The starting design was a 75-residue minibinder directed at a DUF6933 domain-containing protein from Rickettsia, shown here as a sequence that may be a single domain. All structures and effects described were computed, and none was measured.

Target: MPQFRLTAKIAKALKVLELKNPNNCTKLYDDWYLDVTRISRKKVFIFMHIHSKIAFAIPSYEIGGINSLFECFALLLRDCLNSLGYEEIAEQAYDYFCCHISQINFVKTNDKSTLRYVSNFILQLDIAYKKLNDISQYICDNVSEDWLDHFIKYRDQSNAYTTPRKLLKKLLP

Starting design: MKLSKEFWKEFGKDFLEFAKRMAGIYVEGGKMNKEEFLEFVDEHQEDLFEGFAQRVIKHSTDEKAIARLKAMLAQ

Co-folded model of the target and the binder:
Amino acid sequence: MPQFRLTAKIAKALKVLELKNPNNCTKLYDDWYLDVTRISRKKVFIFMHIHSKIAFAIPSYEIGGINSLFECFALLLRDCLNSLGYEEIAEQAYDYFCCHISQINFVKTNDKSTLRYVSNFILQLDIAYKKLNDISQYICDNVSEDWLDHFIKYRDQSNAYTTPRKLLKKLLP
Amino acid sequence: MKLSKEFWKEFGKDFLEFAKRMAGIYVEGGKMNKEEFLEFVDEHQEDLFEGFAQRVIKHSTDEKAIARLKAMLAQ
Repeated sequence: MPQFRLTAKIAKALKVLELKNPNNCTKLYDDWYLDVTRISRKKVFIFMHIHSKIAFAIPSYEIGGINSLFECFALLLRDCLNSLGYEEIAEQAYDYFCCHISQINFVKTNDKSTLRYVSNFILQLDIAYKKLNDISQYICDNVSEDWLDHFIKYRDQSNAYTTPRKLLKKLLP
Repeated sequence: MKLSKEFWKEFGKDFLEFAKRMAGIYVEGGKMNKEEFLEFVDEHQEDLFEGFAQRVIKHSTDEKAIARLKAMLAQ
């Protein structure tokens, strides 16, 4: 059952009536933070994988509805995993999210550490927008690709840096 | 890992530009001088090279550059 962590604010925006407590996910590519921000006064949806910190952005004006949003997310995840050489896992993840699009588990979020990483990713989107005066899906995809190798502070150690790519490799075989 | 003189001649400018982007919040939060940045690159050279090489392999049309970077990744 796909799991997405929302704040109460995002749950209201997506018309989700009830947030459950988070479960331990069995799929290594599951458990995502979902947020929305404004860039150039346009809504942009943010997906960040809790365990690897890989991230995607989807401008709201390029989707037709909530099912279209999660279908787009599944395509972006598949493309990312393919580009990293995880082709079998990419197909499994795509099928998992698409087959369960009506059965998403929306859960509460209390992970304050993820908020810092989301803010940093949004900063990269803002920088790209200011440079290019554009926030299309193509631009969002380039920012997500750069983010894979962006140095981030590892939890619990002040001098340890890692990247989303390294975190993802540790999770996947 | 030490990158060869040949690597630096062919890719050095693009590699350092990549490294500057990847240092992002780390650099912007502390604003590295030139010496500190070169130490950062040296300390993280393996991770930086992997990310750089994967970008070139994915996006470049230069088949000889792709082949050289693939060979280096296999080492």

The binder met the target with two helices. From the first, Met22 lay against target Asp146, Asp149 and Phe151 and made a backbone-to-backbone hydrogen bond with Phe151. Binder Phe18 touched target Asp149, Arg21 formed a salt bridge with Asp146, and Tyr26 rested on Tyr161. From the second helix, Phe40, His44 and Leu48 gathered around target Phe151, a loop residue. The rest was largely polar: binder Asp47 and Glu50 paired with target Lys166 and Lys169, Gln54 touched Arg165, Arg55 paired with Glu145 and Asp146, and His59 hydrogen-bonded to Glu145.

Every replacement below was in the binder, and each mutant was compared with the baseline, the best design up to that point.

## Mutant 1: positions 24 and 58

With Gly24 to Tyr and Lys58 to Asn, the design was predicted to bind better. In the first helix, Gly24 had only grazed target His150, whereas the tyrosine ring lay against target Leu123 and Ile127, plausibly covering a hydrophobic patch. In the second, Asn58 turned a marginal contact with target Glu145 into a hydrogen bond. Binder Met22, Tyr26 and Phe40 also gained contacts. Either replacement could have helped, and both entered the baseline.

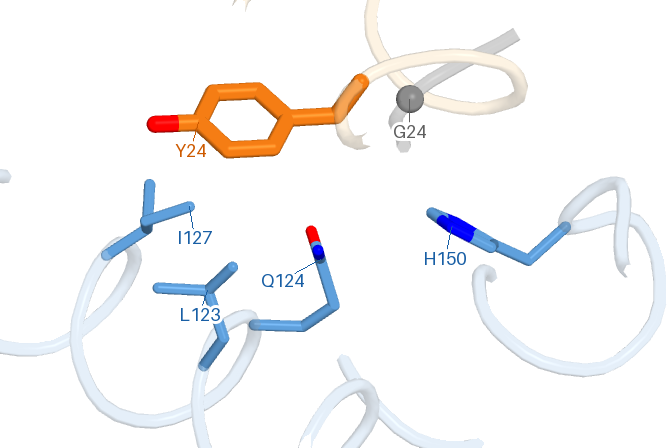
Gly24 to Tyr beside target Leu123, Gln124, Ile127 and His150, with the old residue gray, the new one orange and the target's residues blue. Here and below, any dashes link polar atoms that lie close in one sampled model; only those that persist from model to model count as bonds in the text.

## Mutant 2: positions 26 and 40

Tyr26 to Asp with Phe40 to His weakened the modelled interaction. Asp26 touched and hydrogen-bonded to target Tyr161 but lost the tyrosine's contact with target Lys153, including a hydrogen bond to its backbone. His40 still met target Phe151 and Tyr161. More polar side chains may have suited these aromatic neighbors less well.

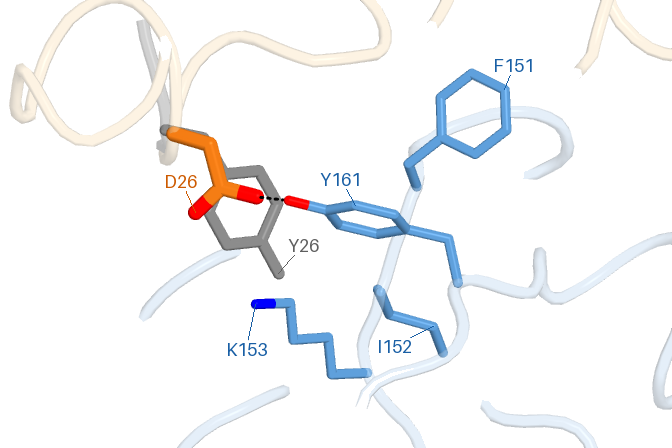
Tyr26 to Asp with target Phe151, Ile152, Lys153 and Tyr161.

## Mutant 3: positions 17 and 40

The calculation strongly disfavored Glu17 to Ala with Phe40 to Tyr, and could not place the binder reliably. Glu17 had made no lasting target contact, so suspicion fell on adding a hydroxyl where Phe40 met target Phe151 and Tyr161. An indirect effect of Ala17 remained possible.

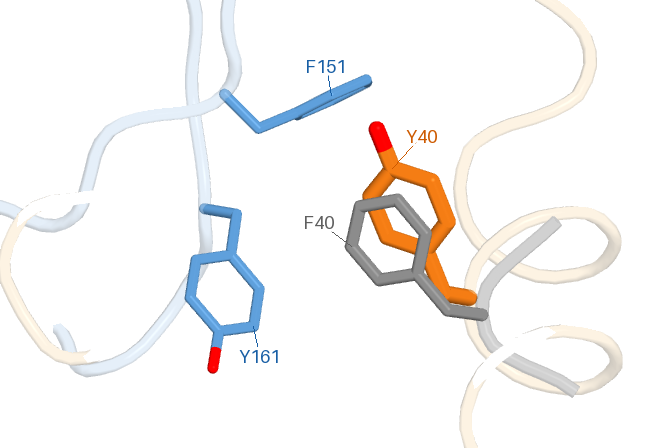
Phe40 to Tyr near target Phe151 and Tyr161.

## Mutant 4: positions 26 and 35

Tyr26 to Pro and Glu35 to Lys were together predicted to be beneficial. Proline gave up target Lys153 but sat against both Phe151 and Tyr161, and binder Ile25 reached target Trp147. Proline usually strains a helix, but its compact ring may have nestled well against these aromatics. Position 35 stayed clear of the target, though its charge reversal could have contributed. The baseline took both replacements.

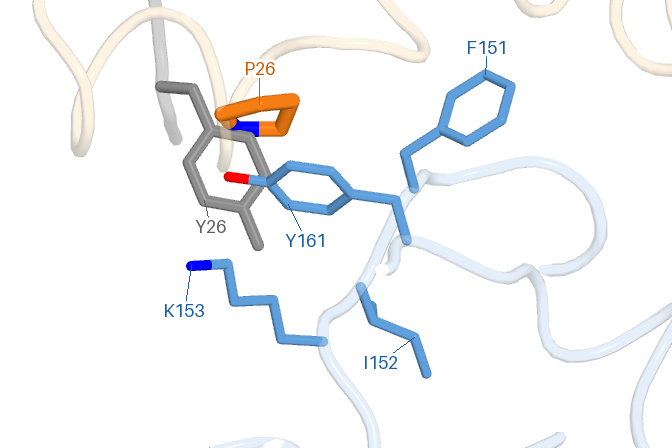
Tyr26 to Pro among target Phe151, Ile152, Lys153 and Tyr161.

## Mutant 5: positions 24 and 55

The mutant carrying Tyr24 to Phe and Arg55 to Gln was predicted to bind worse. Phe24 preserved the contacts with target Leu123 and Ile127. Arg55 had by now formed salt bridges with target Asp146 and Asp149 and hydrogen bonds to the backbone of Glu145 and Asp146. Glutamine only touched Glu145 and hydrogen-bonded to Asp146. Losing the positive charge at this acidic patch seemed the likelier cause, even though it removed a possible repulsion from target Arg165.

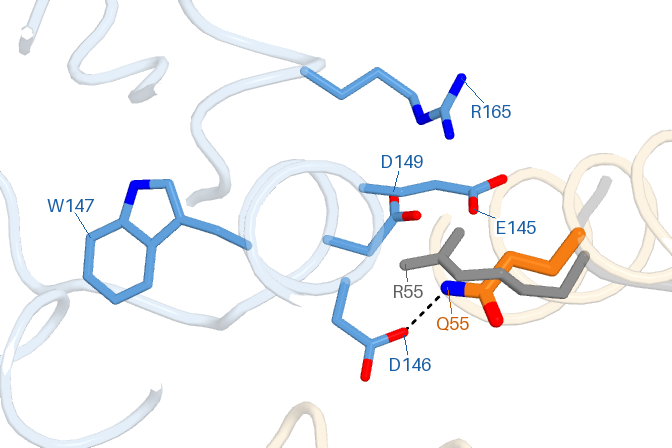
Arg55 to Gln with target Glu145, Asp146, Trp147, Asp149 and Arg165.

## Mutant 6: positions 26 and 29

Pro26 to Leu with Gly29 to Asn was disfavored by the calculation. Leucine kept target Tyr161 but lost Phe151, and position 29 made no stable contact as either residue. Hydrophobicity alone did not appear to substitute for proline's shape.

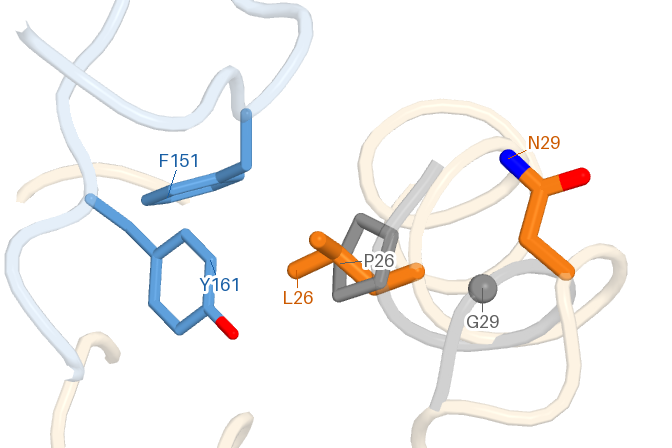
Pro26 to Leu and Gly29 to Asn, with target Phe151 and Tyr161.

## Mutant 7: positions 40 and 54

Predicted binding declined with Phe40 to Val and Gln54 to Phe. Valine still touched target Phe151 and Tyr161, and position 54 remained marginal to target Arg165. Elsewhere, binder Val27, Glu28 and Met32 gained contacts, while Tyr24 lost target Leu123 and Ile25 lost target Asn120 and Trp147. The smaller side chain at 40 may have let the first helix shift unfavorably.

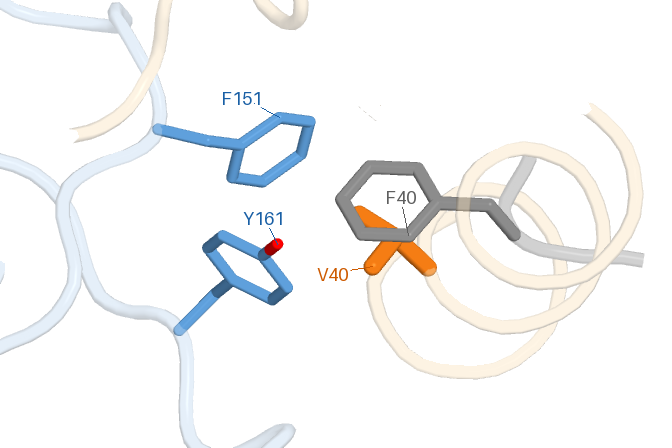
Phe40 to Val beside target Phe151 and Tyr161.

## Mutant 8: positions 40 and 59

Phe40 to Trp with His59 to Tyr was predicted to be highly deleterious, and no dependable binding arrangement emerged. Tryptophan might have crowded target Phe151 and Tyr161, or tyrosine might have spoiled the histidine's hydrogen bond to target Glu145. The two possibilities could not be separated.

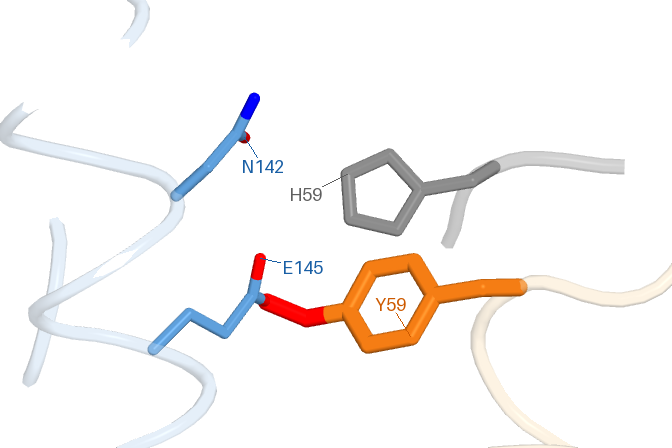
His59 to Tyr near target Asn142 and Glu145.

## Mutant 9: positions 22 and 55

Combining Met22 to Phe with Arg55 to Tyr made the modelled interaction much weaker and left the binder's position uncertain. Flexible Met22 had fitted along target Asp146, Asp149, His150 and Phe151, where a rigid ring might not. Tyrosine also could not reproduce the arginine's salt bridges.

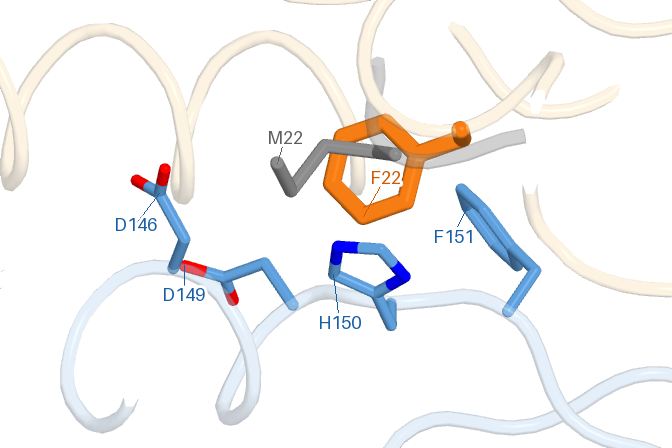
Met22 to Phe, with the mutant laid onto the earlier design's pose, by target Asp146, Asp149, His150 and Phe151.

## Mutant 10: positions 24 and 40

With Tyr24 to His and Phe40 to His, the design was predicted to bind far worse, without a trustworthy placement. Smaller, more polar rings replaced those facing target Leu123 and Ile127 and target Phe151 and Tyr161. His40 had kept its contacts in mutant 2, so His24, or the weakening of both patches at once, may have been responsible.

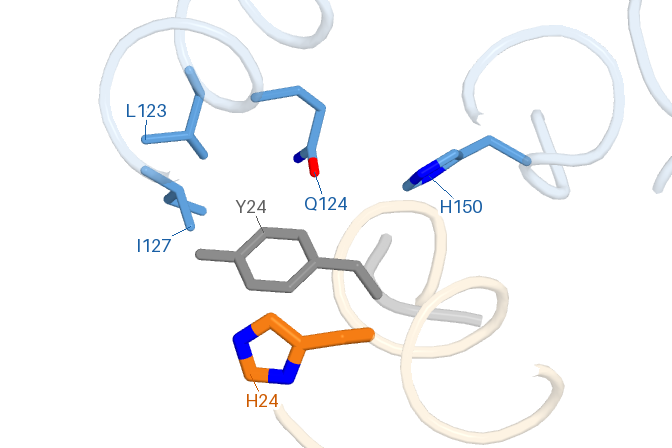
Tyr24 to His with target Leu123, Gln124, Ile127 and His150.

## Mutant 11: positions 9 and 29

The calculation favored Lys9 to Glu with Gly29 to Met. Methionine reached target Asn120, where glycine had offered no side chain, although binder Ile25 lost target Trp147. Position 9 did not engage the target in either form. The added contact, or methionine's greater helix propensity, could have explained the gain, but neither replacement was tested alone. Both were carried into the baseline.

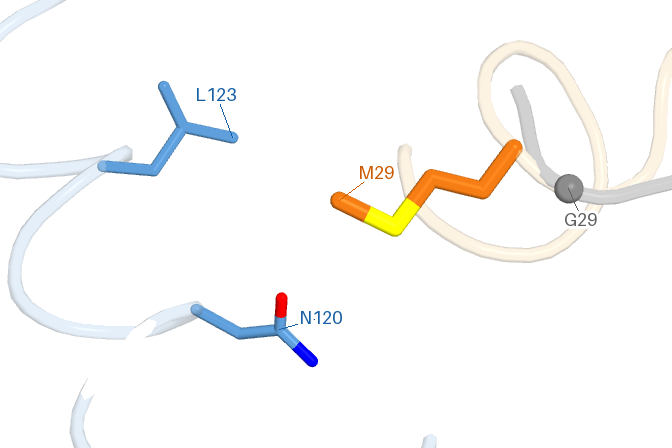
Gly29 to Met beside target Asn120 and Leu123.

## Mutant 12: positions 26 and 44

Pro26 to Leu with His44 to Asn sharply weakened the modelled interaction. As in mutant 6, Leu26 held target Tyr161 but not Phe151. Asn44 still touched Phe151, while binder Phe40 lost Tyr161. The larger drop this time hinted that the histidine ring helped hold this cluster together, though the baseline also differed.

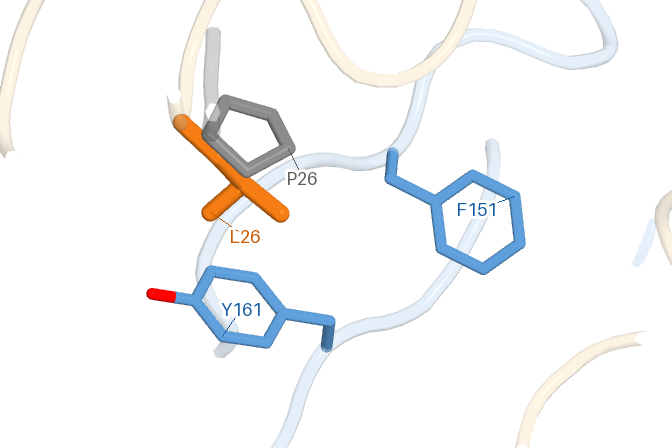
Pro26 to Leu near target Phe151 and Tyr161.

## Mutant 13: positions 44 and 55

His44 to Leu and Arg55 to His were strongly disfavored as a pair, and the complex could not be modelled with confidence. Histidine is shorter than arginine and mostly uncharged, so it was probably a poor partner for target Asp146 and Asp149. Losing the ring at 44, beside target Phe151, may have added to the cost.

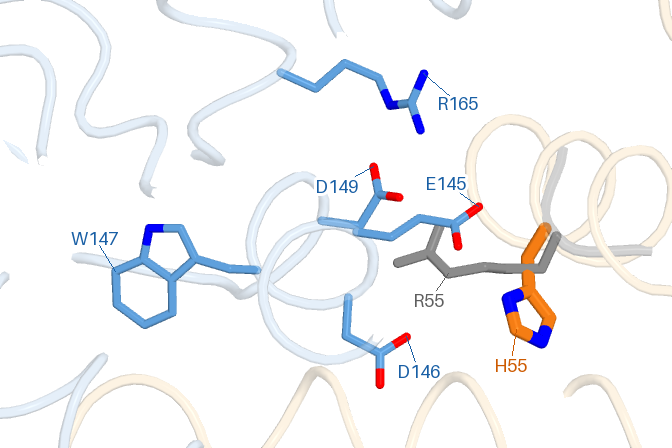
Arg55 to His, with the mutant laid onto the earlier design's pose, by target Glu145, Asp146, Asp149 and Arg165.

## Mutant 14: positions 26 and 55

Predicted binding fell steeply with Pro26 to Trp and Arg55 to Tyr. Tryptophan made no lasting contact where proline had met target Phe151 and Tyr161. Tyr55 merely brushed target Asp146, with the salt bridges gone, and binder His59 no longer lay against target Glu145. Both the aromatic and acidic patches had lost partners.

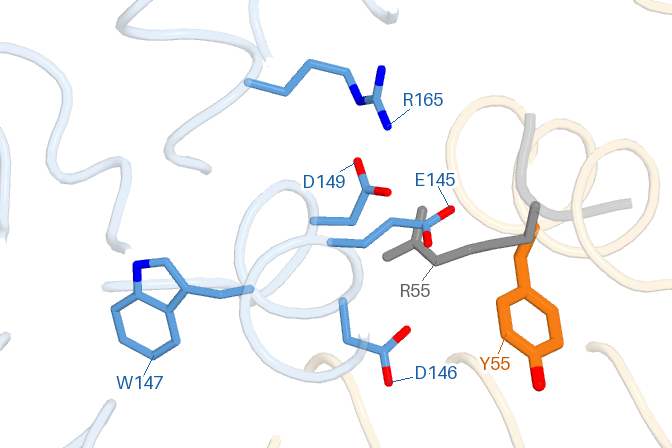
Arg55 to Tyr with target Glu145, Asp146, Trp147, Asp149 and Arg165.

## Mutant 15: positions 22 and 40

The design with Met22 to Tyr and Phe40 to Lys was predicted to bind much worse, and its docking was unresolved. As in mutant 9, a ring at 22 may have fitted poorly along target Asp146, Asp149, His150 and Phe151. Lysine, meanwhile, put a charge where a nonpolar ring had met target Phe151 and Tyr161.

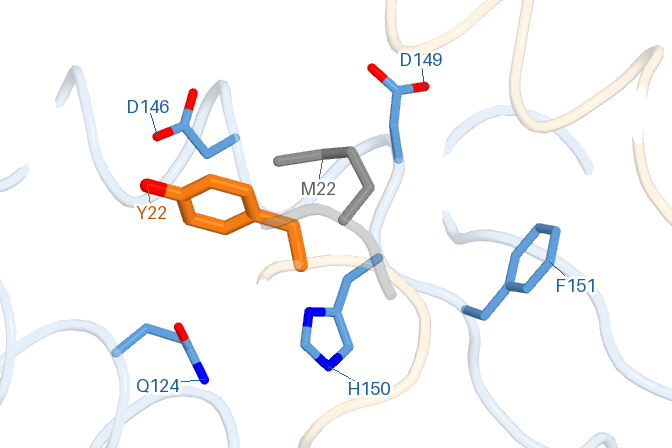
Met22 to Tyr among target Gln124, Asp146, Asp149, His150 and Phe151.

## Mutant 16: positions 26 and 54

Pro26 to Gly with Gln54 to Arg was predicted to be deleterious. Glycine traded proline's aromatic contacts for a backbone hydrogen bond to target Tyr161, and Arg54 brought a like charge close to target Arg165. Binder Ile25 and Val27 found new contacts, but Tyr24 left target Leu123 and Ile127. Lost hydrophobic contact and charge repulsion were both plausible causes.

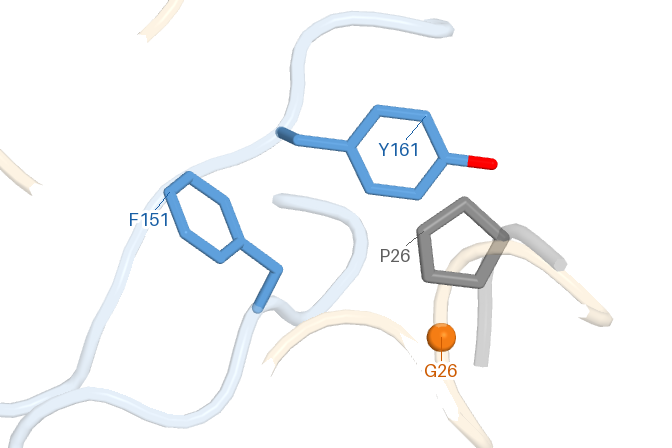
Pro26 to Gly, with the old binder laid onto the new pose, by target Phe151 and Tyr161.

## Mutant 17: positions 25 and 50

The modelled interaction became far weaker with Ile25 to Leu and Glu50 to Trp. Leucine touched target Gln124 instead of Asn120, and tryptophan hardly reached target Lys169, with which glutamate had formed a salt bridge. The lost charge pair was the more obvious explanation, although the altered branching at 25 could also have mattered.

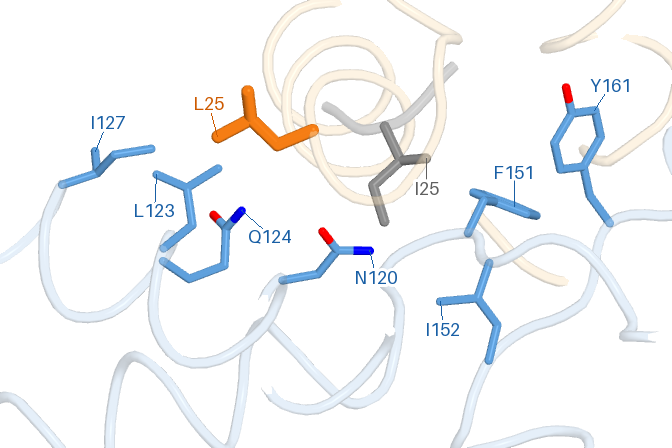
Ile25 to Leu with target Asn120, Leu123, Gln124, Ile127 and Phe151.

## Mutant 18: positions 24 and 29

Tyr24 to Asn with Met29 to Ser was heavily disfavored by the calculation. Asparagine lost target Leu123 and Ile127 and only skimmed Gln124 and His150, while serine did not reach target Asn120. These short polar side chains apparently left that target helix poorly covered.

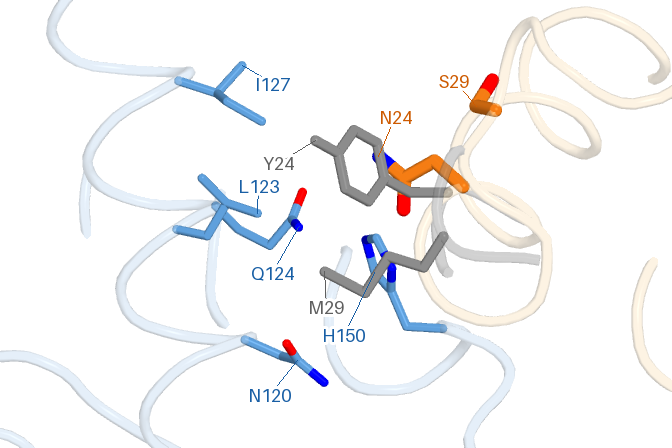
Tyr24 to Asn and Met29 to Ser, with target Asn120, Leu123, Gln124, Ile127 and His150.

## What the target wants

The best design overall was mutant 11, which was predicted to bind far better than the start and had a confidently modelled interface. It carried Lys9 to Glu, Gly24 to Tyr, Tyr26 to Pro, Gly29 to Met, Glu35 to Lys and Lys58 to Asn.

Final design: MKLSKEFWEEFGKDFLEFAKRMAYIPVEMGKMNKKEFLEFVDEHQEDLFEGFAQRVINHSTDEKAIARLKAMLAQ

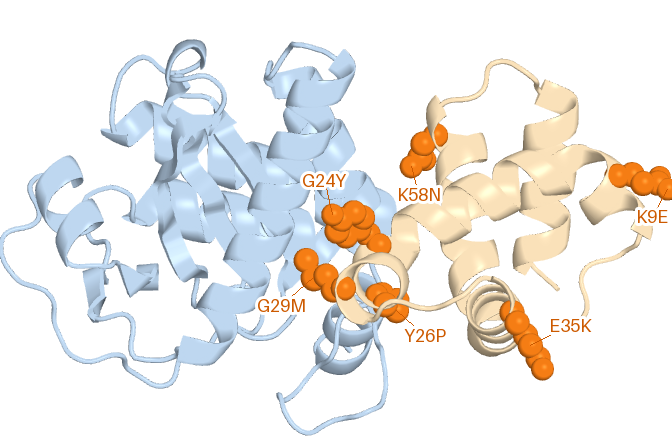
The whole final complex, with the target pale blue, the binder pale orange and the side chains that differ from the start as orange spheres.

Because replacements always came in pairs, the preferences at single positions are inferences. Around target Phe151 and Tyr161, the predictions favored flexible Met22, compact Pro26 and aromatic Phe40, supported by His44 and Leu48. Every mutant that altered 22, 40 or 44, or replaced Pro26, fared worse. On the target helix bearing Asn120, Leu123 and Ile127, they favored a large aromatic residue at binder position 24, with Ile25 and Met29 reaching Asn120.

At the charged surfaces, the predictions favored complementary side chains. Binder Arg55 paired with target Asp146 and Asp149, Arg21 also paired with Asp146, and Asn58 and His59 hydrogen-bonded to target Glu145. Binder Asp47 and Glu50 matched target Lys166 and Lys169. Glu9 and Lys35 had no demonstrated role at the interface.

The calculations argued against rings at binder position 22, smaller polar residues at 24, either added bulk or polarity at 40, and removing the charge at 50 or 55. They also gave reason to avoid a positive charge at 54, next to target Arg165.